Student: The target is transcription elongation factor GreA: MKKVQLTNEGLKKLEKELVELTDGKRAKAIQRLHNARAMGDLSENSEYSAAKEDLAFIEGRIQEIEELLKNVEVIQNNNQSNKITLGSRLTVEANKIQDNLQIVGEYEADPLNKKLSAKSPIGSALLGKKVGDIIEVAVPAGKIKYKILEIK

The starting design is a 77-residue minibinder: MTLREEVAALRRRLERYERSEAFIEEGRELHYYIEGAWLLARKRGSKELEREVARLYRRYERIVERKRRRRRIRRNQ

Where do they meet?

Tutor: Binder helix 2 lies across target Pro111, Leu112, Leu116 and Ser120 to Ile122. Helix 1 meets the target's Pro140 and Ala141 loop, while helix 3 runs from target Leu112 to a helix bearing Phe57 and Glu64. Every structure and binding outcome here is computed, with nothing measured. Each round is compared with the reference, the best design so far.

Student: What comes of Met1→Ile + Trp38→Asp + Arg72→His? Met1 grazes target Ala141, Trp38 rests on Pro111 and Leu112, and Arg72 meets Gly60 and hydrogen-bonds to Gln63.

Tutor: Predicted affinity falls, and the binder cannot be placed reliably. Aspartate may suit that nonpolar patch poorly, but the three effects cannot be separated.

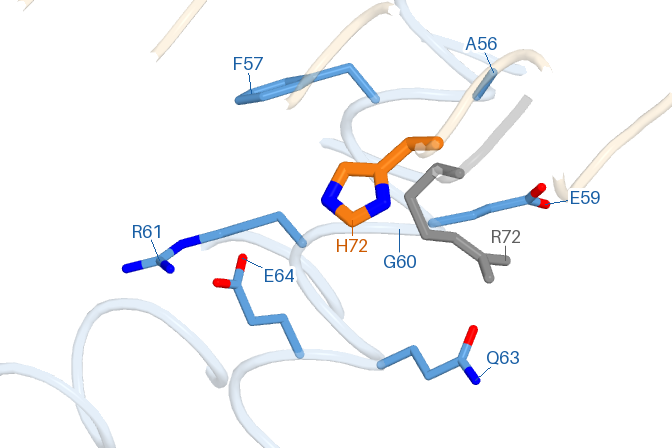
Arg72→His near target Gly60 and Gln63, with the old side chain gray, the new one orange and target residues blue. The close-ups each come from a single predicted structure, whose polar contacts are dashed; the text counts only contacts that most of the models share.

Student: And Tyr32→His? The tyrosine lies against target Ser120 and Pro121.

Tutor: It is inferior by the score, with no dependable pose. The smaller, more polar ring may cover that loop less well.

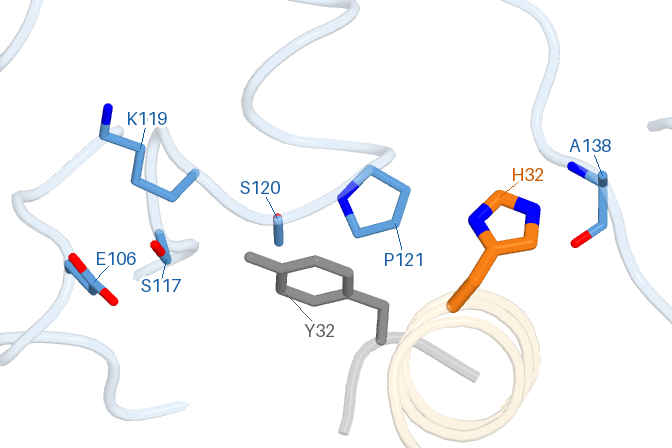
Tyr32→His beside target Glu106, Ser120 and Pro121.

Student: Binder Arg42 forms a salt bridge with target Asp99, close to Lys114. What about Arg42→His?

Tutor: The modelled interface deteriorates, and its geometry becomes uncertain. Histidine, shorter and mostly neutral, probably cannot keep the bridge.

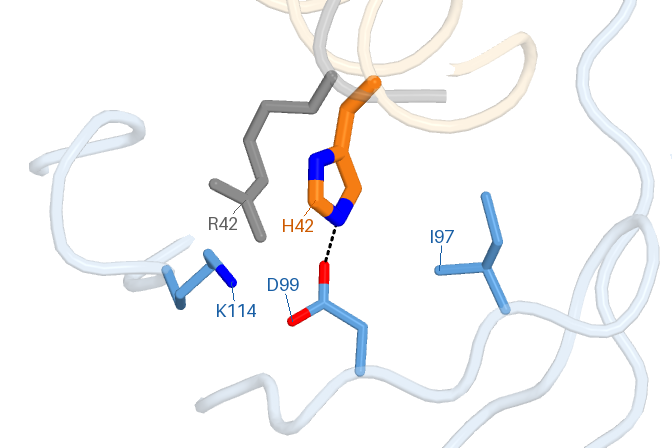
Arg42→His near target Asp99 and Lys114.

Student: What does Trp38→Tyr do, where the ring covers target Pro111 and Leu112?

Tutor: Predicted affinity rises sharply, making this the reference. Tyrosine keeps both partners. Binder Leu3 now meets target Ala141 and binder Arg44 hydrogen-bonds to its backbone, though Lys43 loses its packing against target Asn95. Perhaps the smaller ring lets the binder settle better.

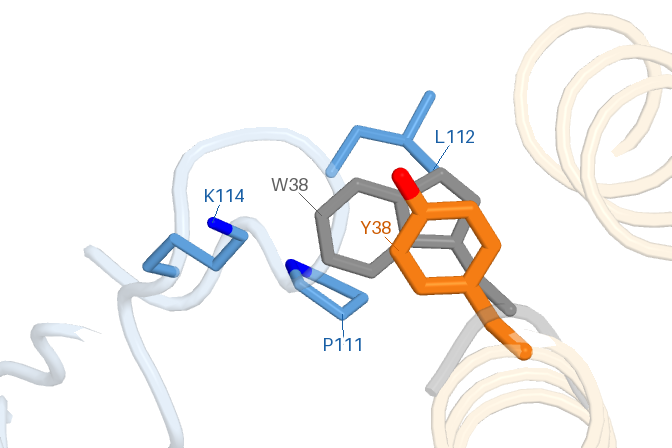
Trp38→Tyr against target Pro111 and Leu112.

Student: How about Glu6→Met? The glutamate rests on target Pro140 and Ala141.

Tutor: It is far inferior by the score. No trustworthy pose emerges, so contacts cannot explain why.

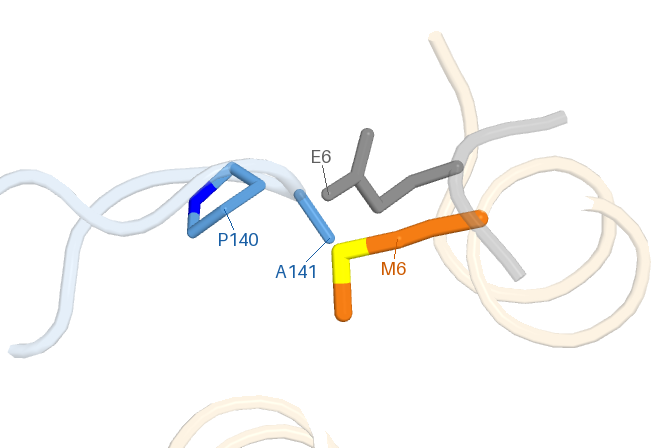
Glu6→Met beside target Pro140 and Ala141.

Student: Binder Lys43 touches target Ala94 and has a backbone hydrogen bond to Asn95. What follows from Lys43→Val?

Tutor: The modelled interface improves, and valine is carried forward. Both contacts persist, so the cause is unclear, though a compact, uncharged side chain may suit the neighbouring alanine.

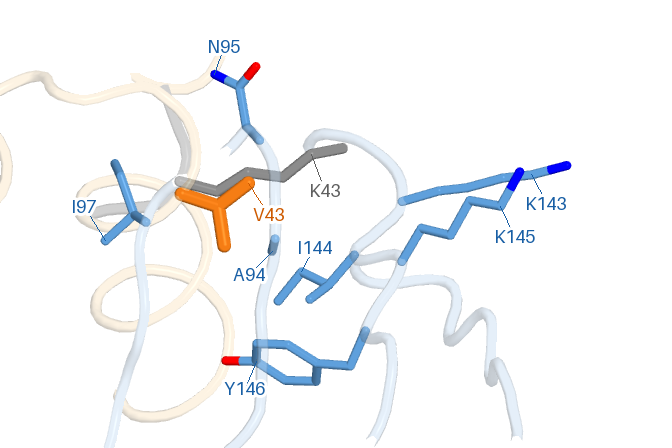
Lys43→Val near target Ala94, Asn95 and Ile144.

Student: What of Glu35→Leu + Gly36→Met + Tyr38→Leu? Glu35 touches target Pro111 and Leu116 and hydrogen-bonds to Ser120. Gly36 skims Ile122, Val139 and Ile144, and Tyr38 covers Pro111 and Leu112.

Tutor: Predicted affinity falls steeply. Met36 reaches target Ile122, Val137 and Val139, but Leu35 keeps only Pro111, and Leu38 hardly reaches its partners. Binder Leu39 also leaves target Leu116, and Arg42 loses its salt bridge. These losses probably outweigh the added packing, though no single substitution can be blamed.

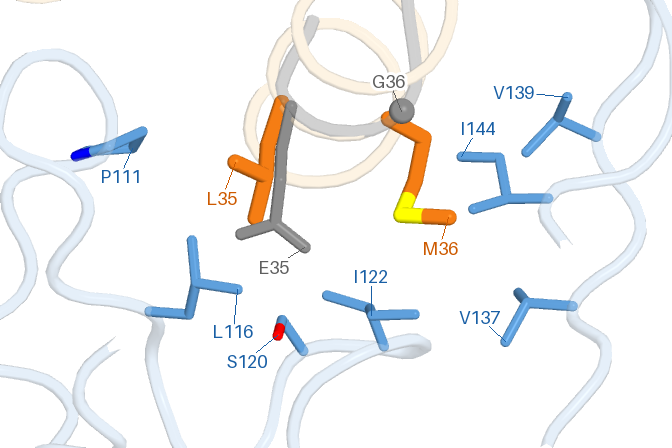
Glu35→Leu + Gly36→Met among target Pro111, Ser120, Ile122 and Val139.

Student: Binder Arg72 now lies along target Phe57, Gly60 and the like-charged Arg61, pairing with Glu64. And Arg72→Lys?

Tutor: The score is about level, so the reference stays. Lysine keeps only Gly60, suggesting that arginine's other interactions bring little net benefit.

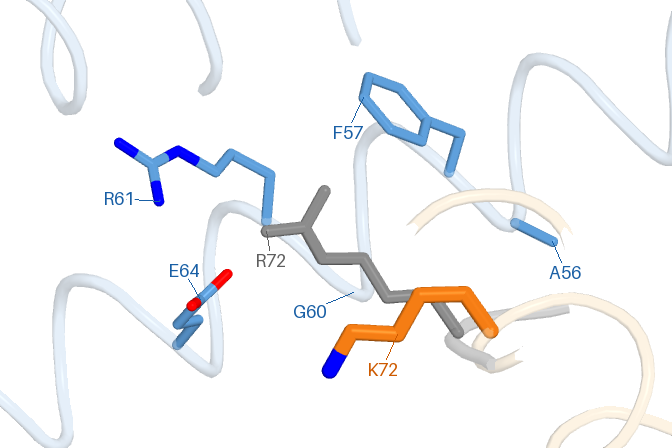
Arg72→Lys near target Phe57, Gly60, Arg61 and Glu64.

Student: What about Arg69→Val, where the arginine leans on target Phe57?

Tutor: Predicted affinity holds steady, and arginine remains. Valine meets target Glu53 and Phe57, so a positive charge seems unnecessary here.

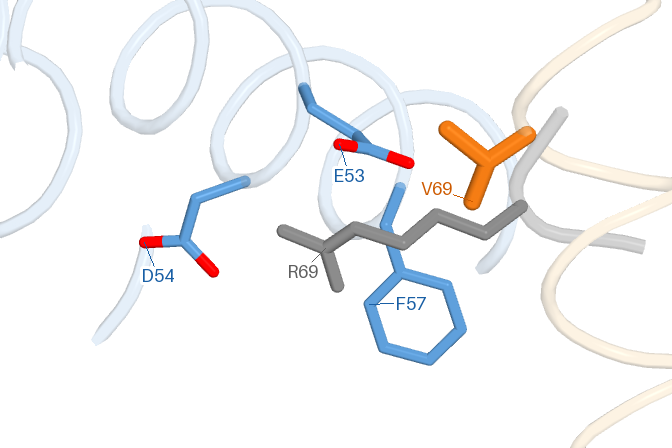
Arg69→Val beside target Glu53 and Phe57.

Student: And Leu3→Ile, at the contact with target Ala141?

Tutor: The modelled interface is much the same, and leucine stays. Isoleucine, similar in size and greasiness, keeps that contact.

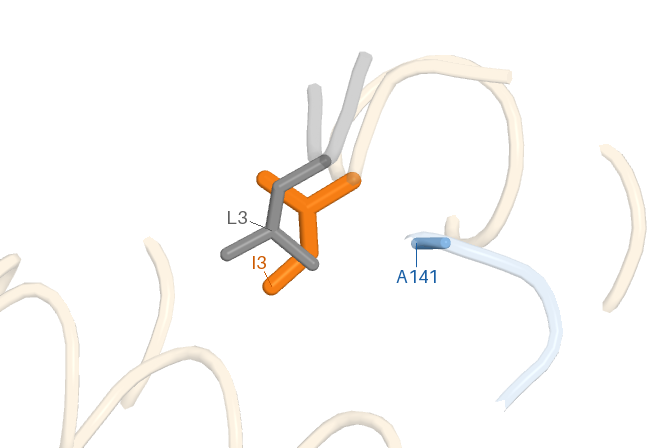
Leu3→Ile next to target Ala141.

Student: How does Gly45→Thr + Glu61→Arg + Asn76→Tyr fare? Gly45 grazes target Ile97, Glu61 sits near the like-charged Asp110, and Asn76 just reaches Ala56.

Tutor: It is superior by the score, and all three enter the reference. Thr45 rests on target Ile97, Tyr76 covers Ala56 and Glu59, and binder Arg61 brushes Ala109 and Asp110. Binder His31 and Tyr57 also gain contacts on that loop. Added packing and relieved repulsion could both contribute, but neither is isolated.

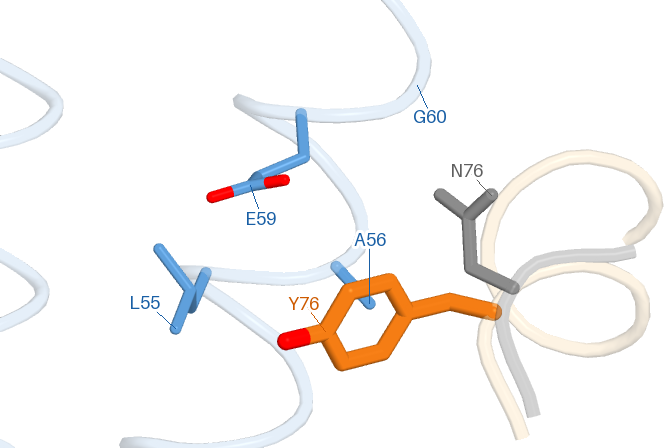
Asn76→Tyr beside target Ala56 and Glu59.

Student: Binder Tyr32 now hydrogen-bonds to target Glu106 and covers Lys119, Ser120 and Pro121. What does Tyr32→Leu do?

Tutor: The modelled interface deteriorates greatly, leaving no reliable placement. Since histidine also loses ground, the site probably favors tyrosine's combination of a broad ring and a far-reaching hydroxyl.

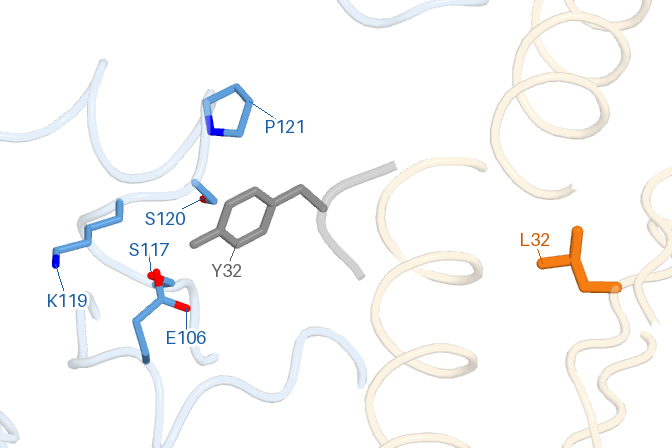
Tyr32→Leu, laid onto the earlier design's pose, near target Glu106, Lys119, Ser120 and Pro121.

Student: What about Arg75→Ser? The arginine only brushes target Gln63.

Tutor: Predicted affinity scarcely moves, and the reference stands. Serine makes no lasting contact with the target.

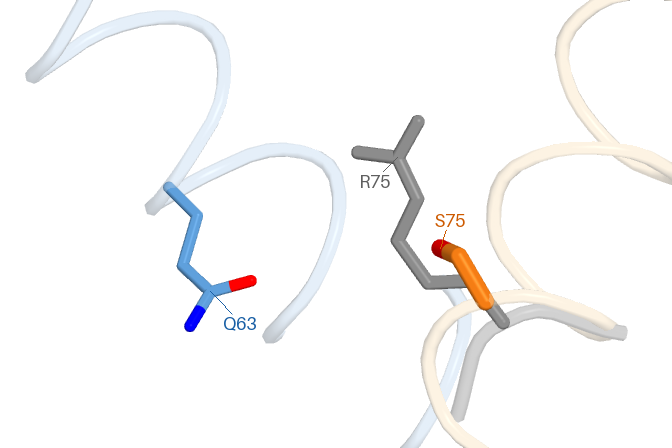
Arg75→Ser near target Gln63.

Student: And Arg75→Tyr, from that same light contact?

Tutor: It roughly ties by the score and is not kept. Tyrosine finds no steady partner either, so this position appears peripheral.

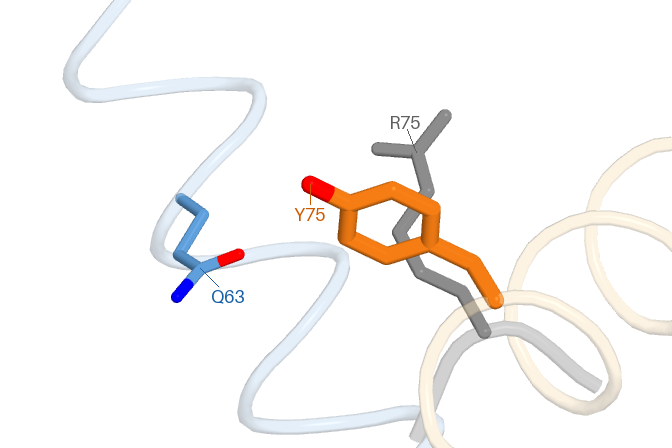
Arg75→Tyr near target Gln63.

Student: Binder Arg28 only brushes target Glu106 in the reference. What comes of Arg28→Gly?

Tutor: Predicted affinity falls a long way, and the pose is uncertain. So light a contact does not explain that. Flexible glycine may destabilize helix 2, and it removes a charge that pairs with target Glu106 in the starting design.

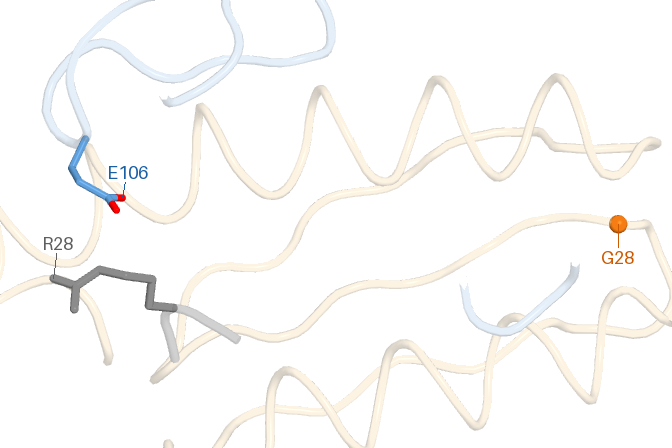
Arg28→Gly, laid onto the earlier design's pose, near target Glu106.

Student: How about Arg72→Leu? The arginine still spans target Phe57, Gly60 and Arg61 and bridges to Glu64.

Tutor: The modelled interface improves, and leucine joins the reference. It packs against all four, while binder Ile73 gains target Phe57 and Tyr76 gains Gly60. Leucine plausibly fills this surface without repelling target Arg61, whereas lysine keeps the charge and covers less.

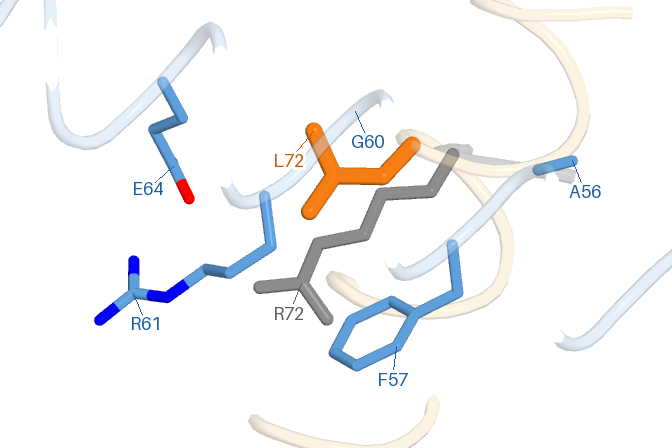
Arg72→Leu against target Phe57, Gly60, Arg61 and Glu64.

Student: And Glu6→Leu, where the glutamate meets target Pro140 and Ala141?

Tutor: The score is essentially unchanged, so glutamate stays. Leucine keeps both contacts. The charge therefore seems dispensable, and its loss is unlikely to explain the methionine result, although that comes from a different reference.

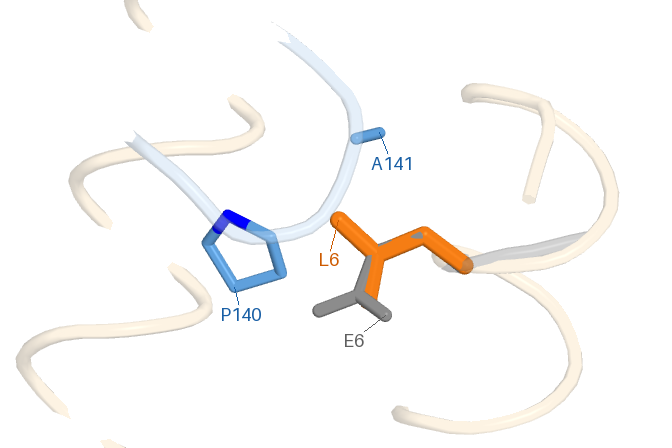
Glu6→Leu beside target Pro140 and Ala141.

Student: Binder Tyr76 covers target Ala56, Glu59 and Gly60. What does Tyr76→Arg do?

Tutor: Predicted affinity is about the same, and tyrosine is retained. Arginine keeps those partners, adding a salt bridge to Glu59 and a hydrogen bond to Gln63. Competition from water may cancel the benefit.

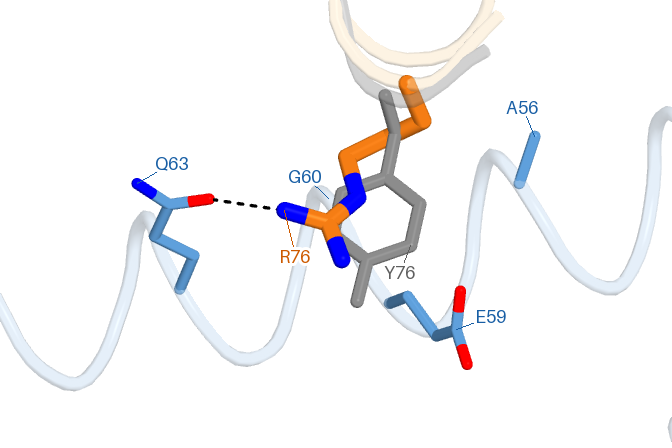
Tyr76→Arg near target Ala56, Glu59, Gly60 and Gln63.

Student: What of Val43→Met + Ile73→Arg + Gln77→Arg? Val43 contacts target Ala94 and Asn95, Ile73 lies on Glu53, Ala56 and Phe57, and Gln77 touches Ala56.

Tutor: The combination is inferior by the score. Met43 adds target Ile144, but Arg73 keeps only Glu53, Arg77 has no stable partner, and binder Leu40 loses target Val139. Lost nonpolar packing is a plausible cause, though each substitution's share is unknown.

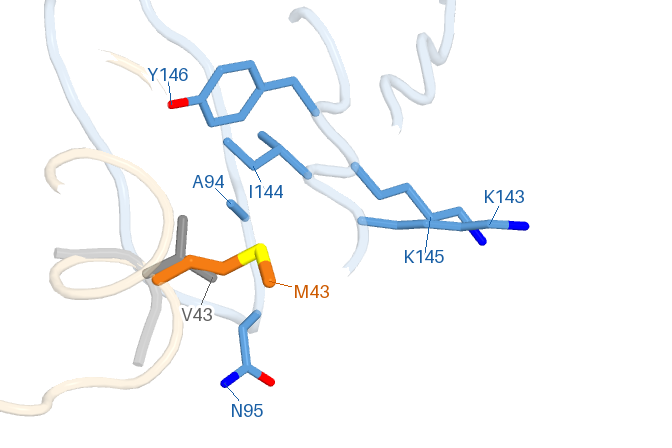
Val43→Met near target Ala94, Asn95 and Ile144.

Student: Which design ranks best overall?

Tutor: The one carrying Trp38→Tyr + Lys43→Val + Gly45→Thr + Glu61→Arg + Arg72→Leu + Asn76→Tyr, far superior to the start by the score and with a confidently predicted interface: MTLREEVAALRRRLERYERSEAFIEEGRELHYYIEGAYLLARVRTSKELEREVARLYRRYRRIVERKRRRRLIRRYQ

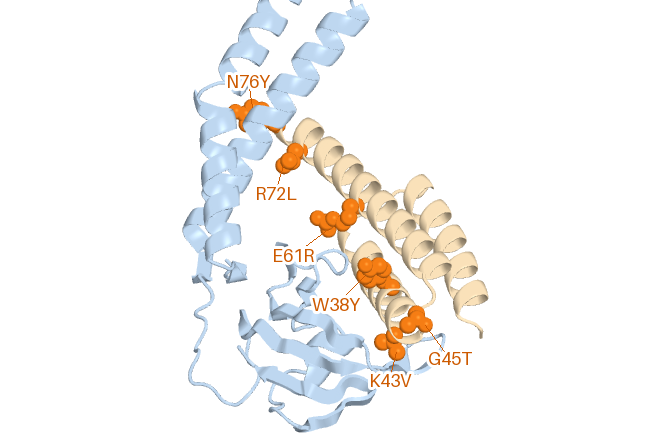
The final complex, with the target pale blue, the binder pale orange and side chains that differ from the start as orange spheres.

Student: So what does this target want from a binder?

Tutor: The predictions favor an interface built on binder helix 2. Tyr32 covers the target's Lys119 to Pro121 loop and hydrogen-bonds to Glu106, while at position 38 tyrosine suits target Pro111 and Leu112 much better than tryptophan. Binder Arg28 and Arg42 pair with target Glu106 and Asp99. Binder Glu35 bonds to target Ser120, and Leu39 and Leu40 supply hydrophobic packing, though none of these three is tested alone.

Around that core, the predictions favor valine over lysine at binder position 43, and leucine over a positive residue at 72, facing target Phe57 and Arg61. Binder Thr45, Arg61 and Tyr76 are supported only as a group. Positions 3, 69, 75 and 76 tolerate the single substitutions tried, and position 6 accepts leucine but apparently not methionine.

They argue against histidine or leucine at 32, histidine at 42 and glycine at 28. More tentatively, because the evidence comes from combined substitutions, they disfavor giving up the ring at 38, the hydrogen bond at 35 or the nonpolar packing at 73.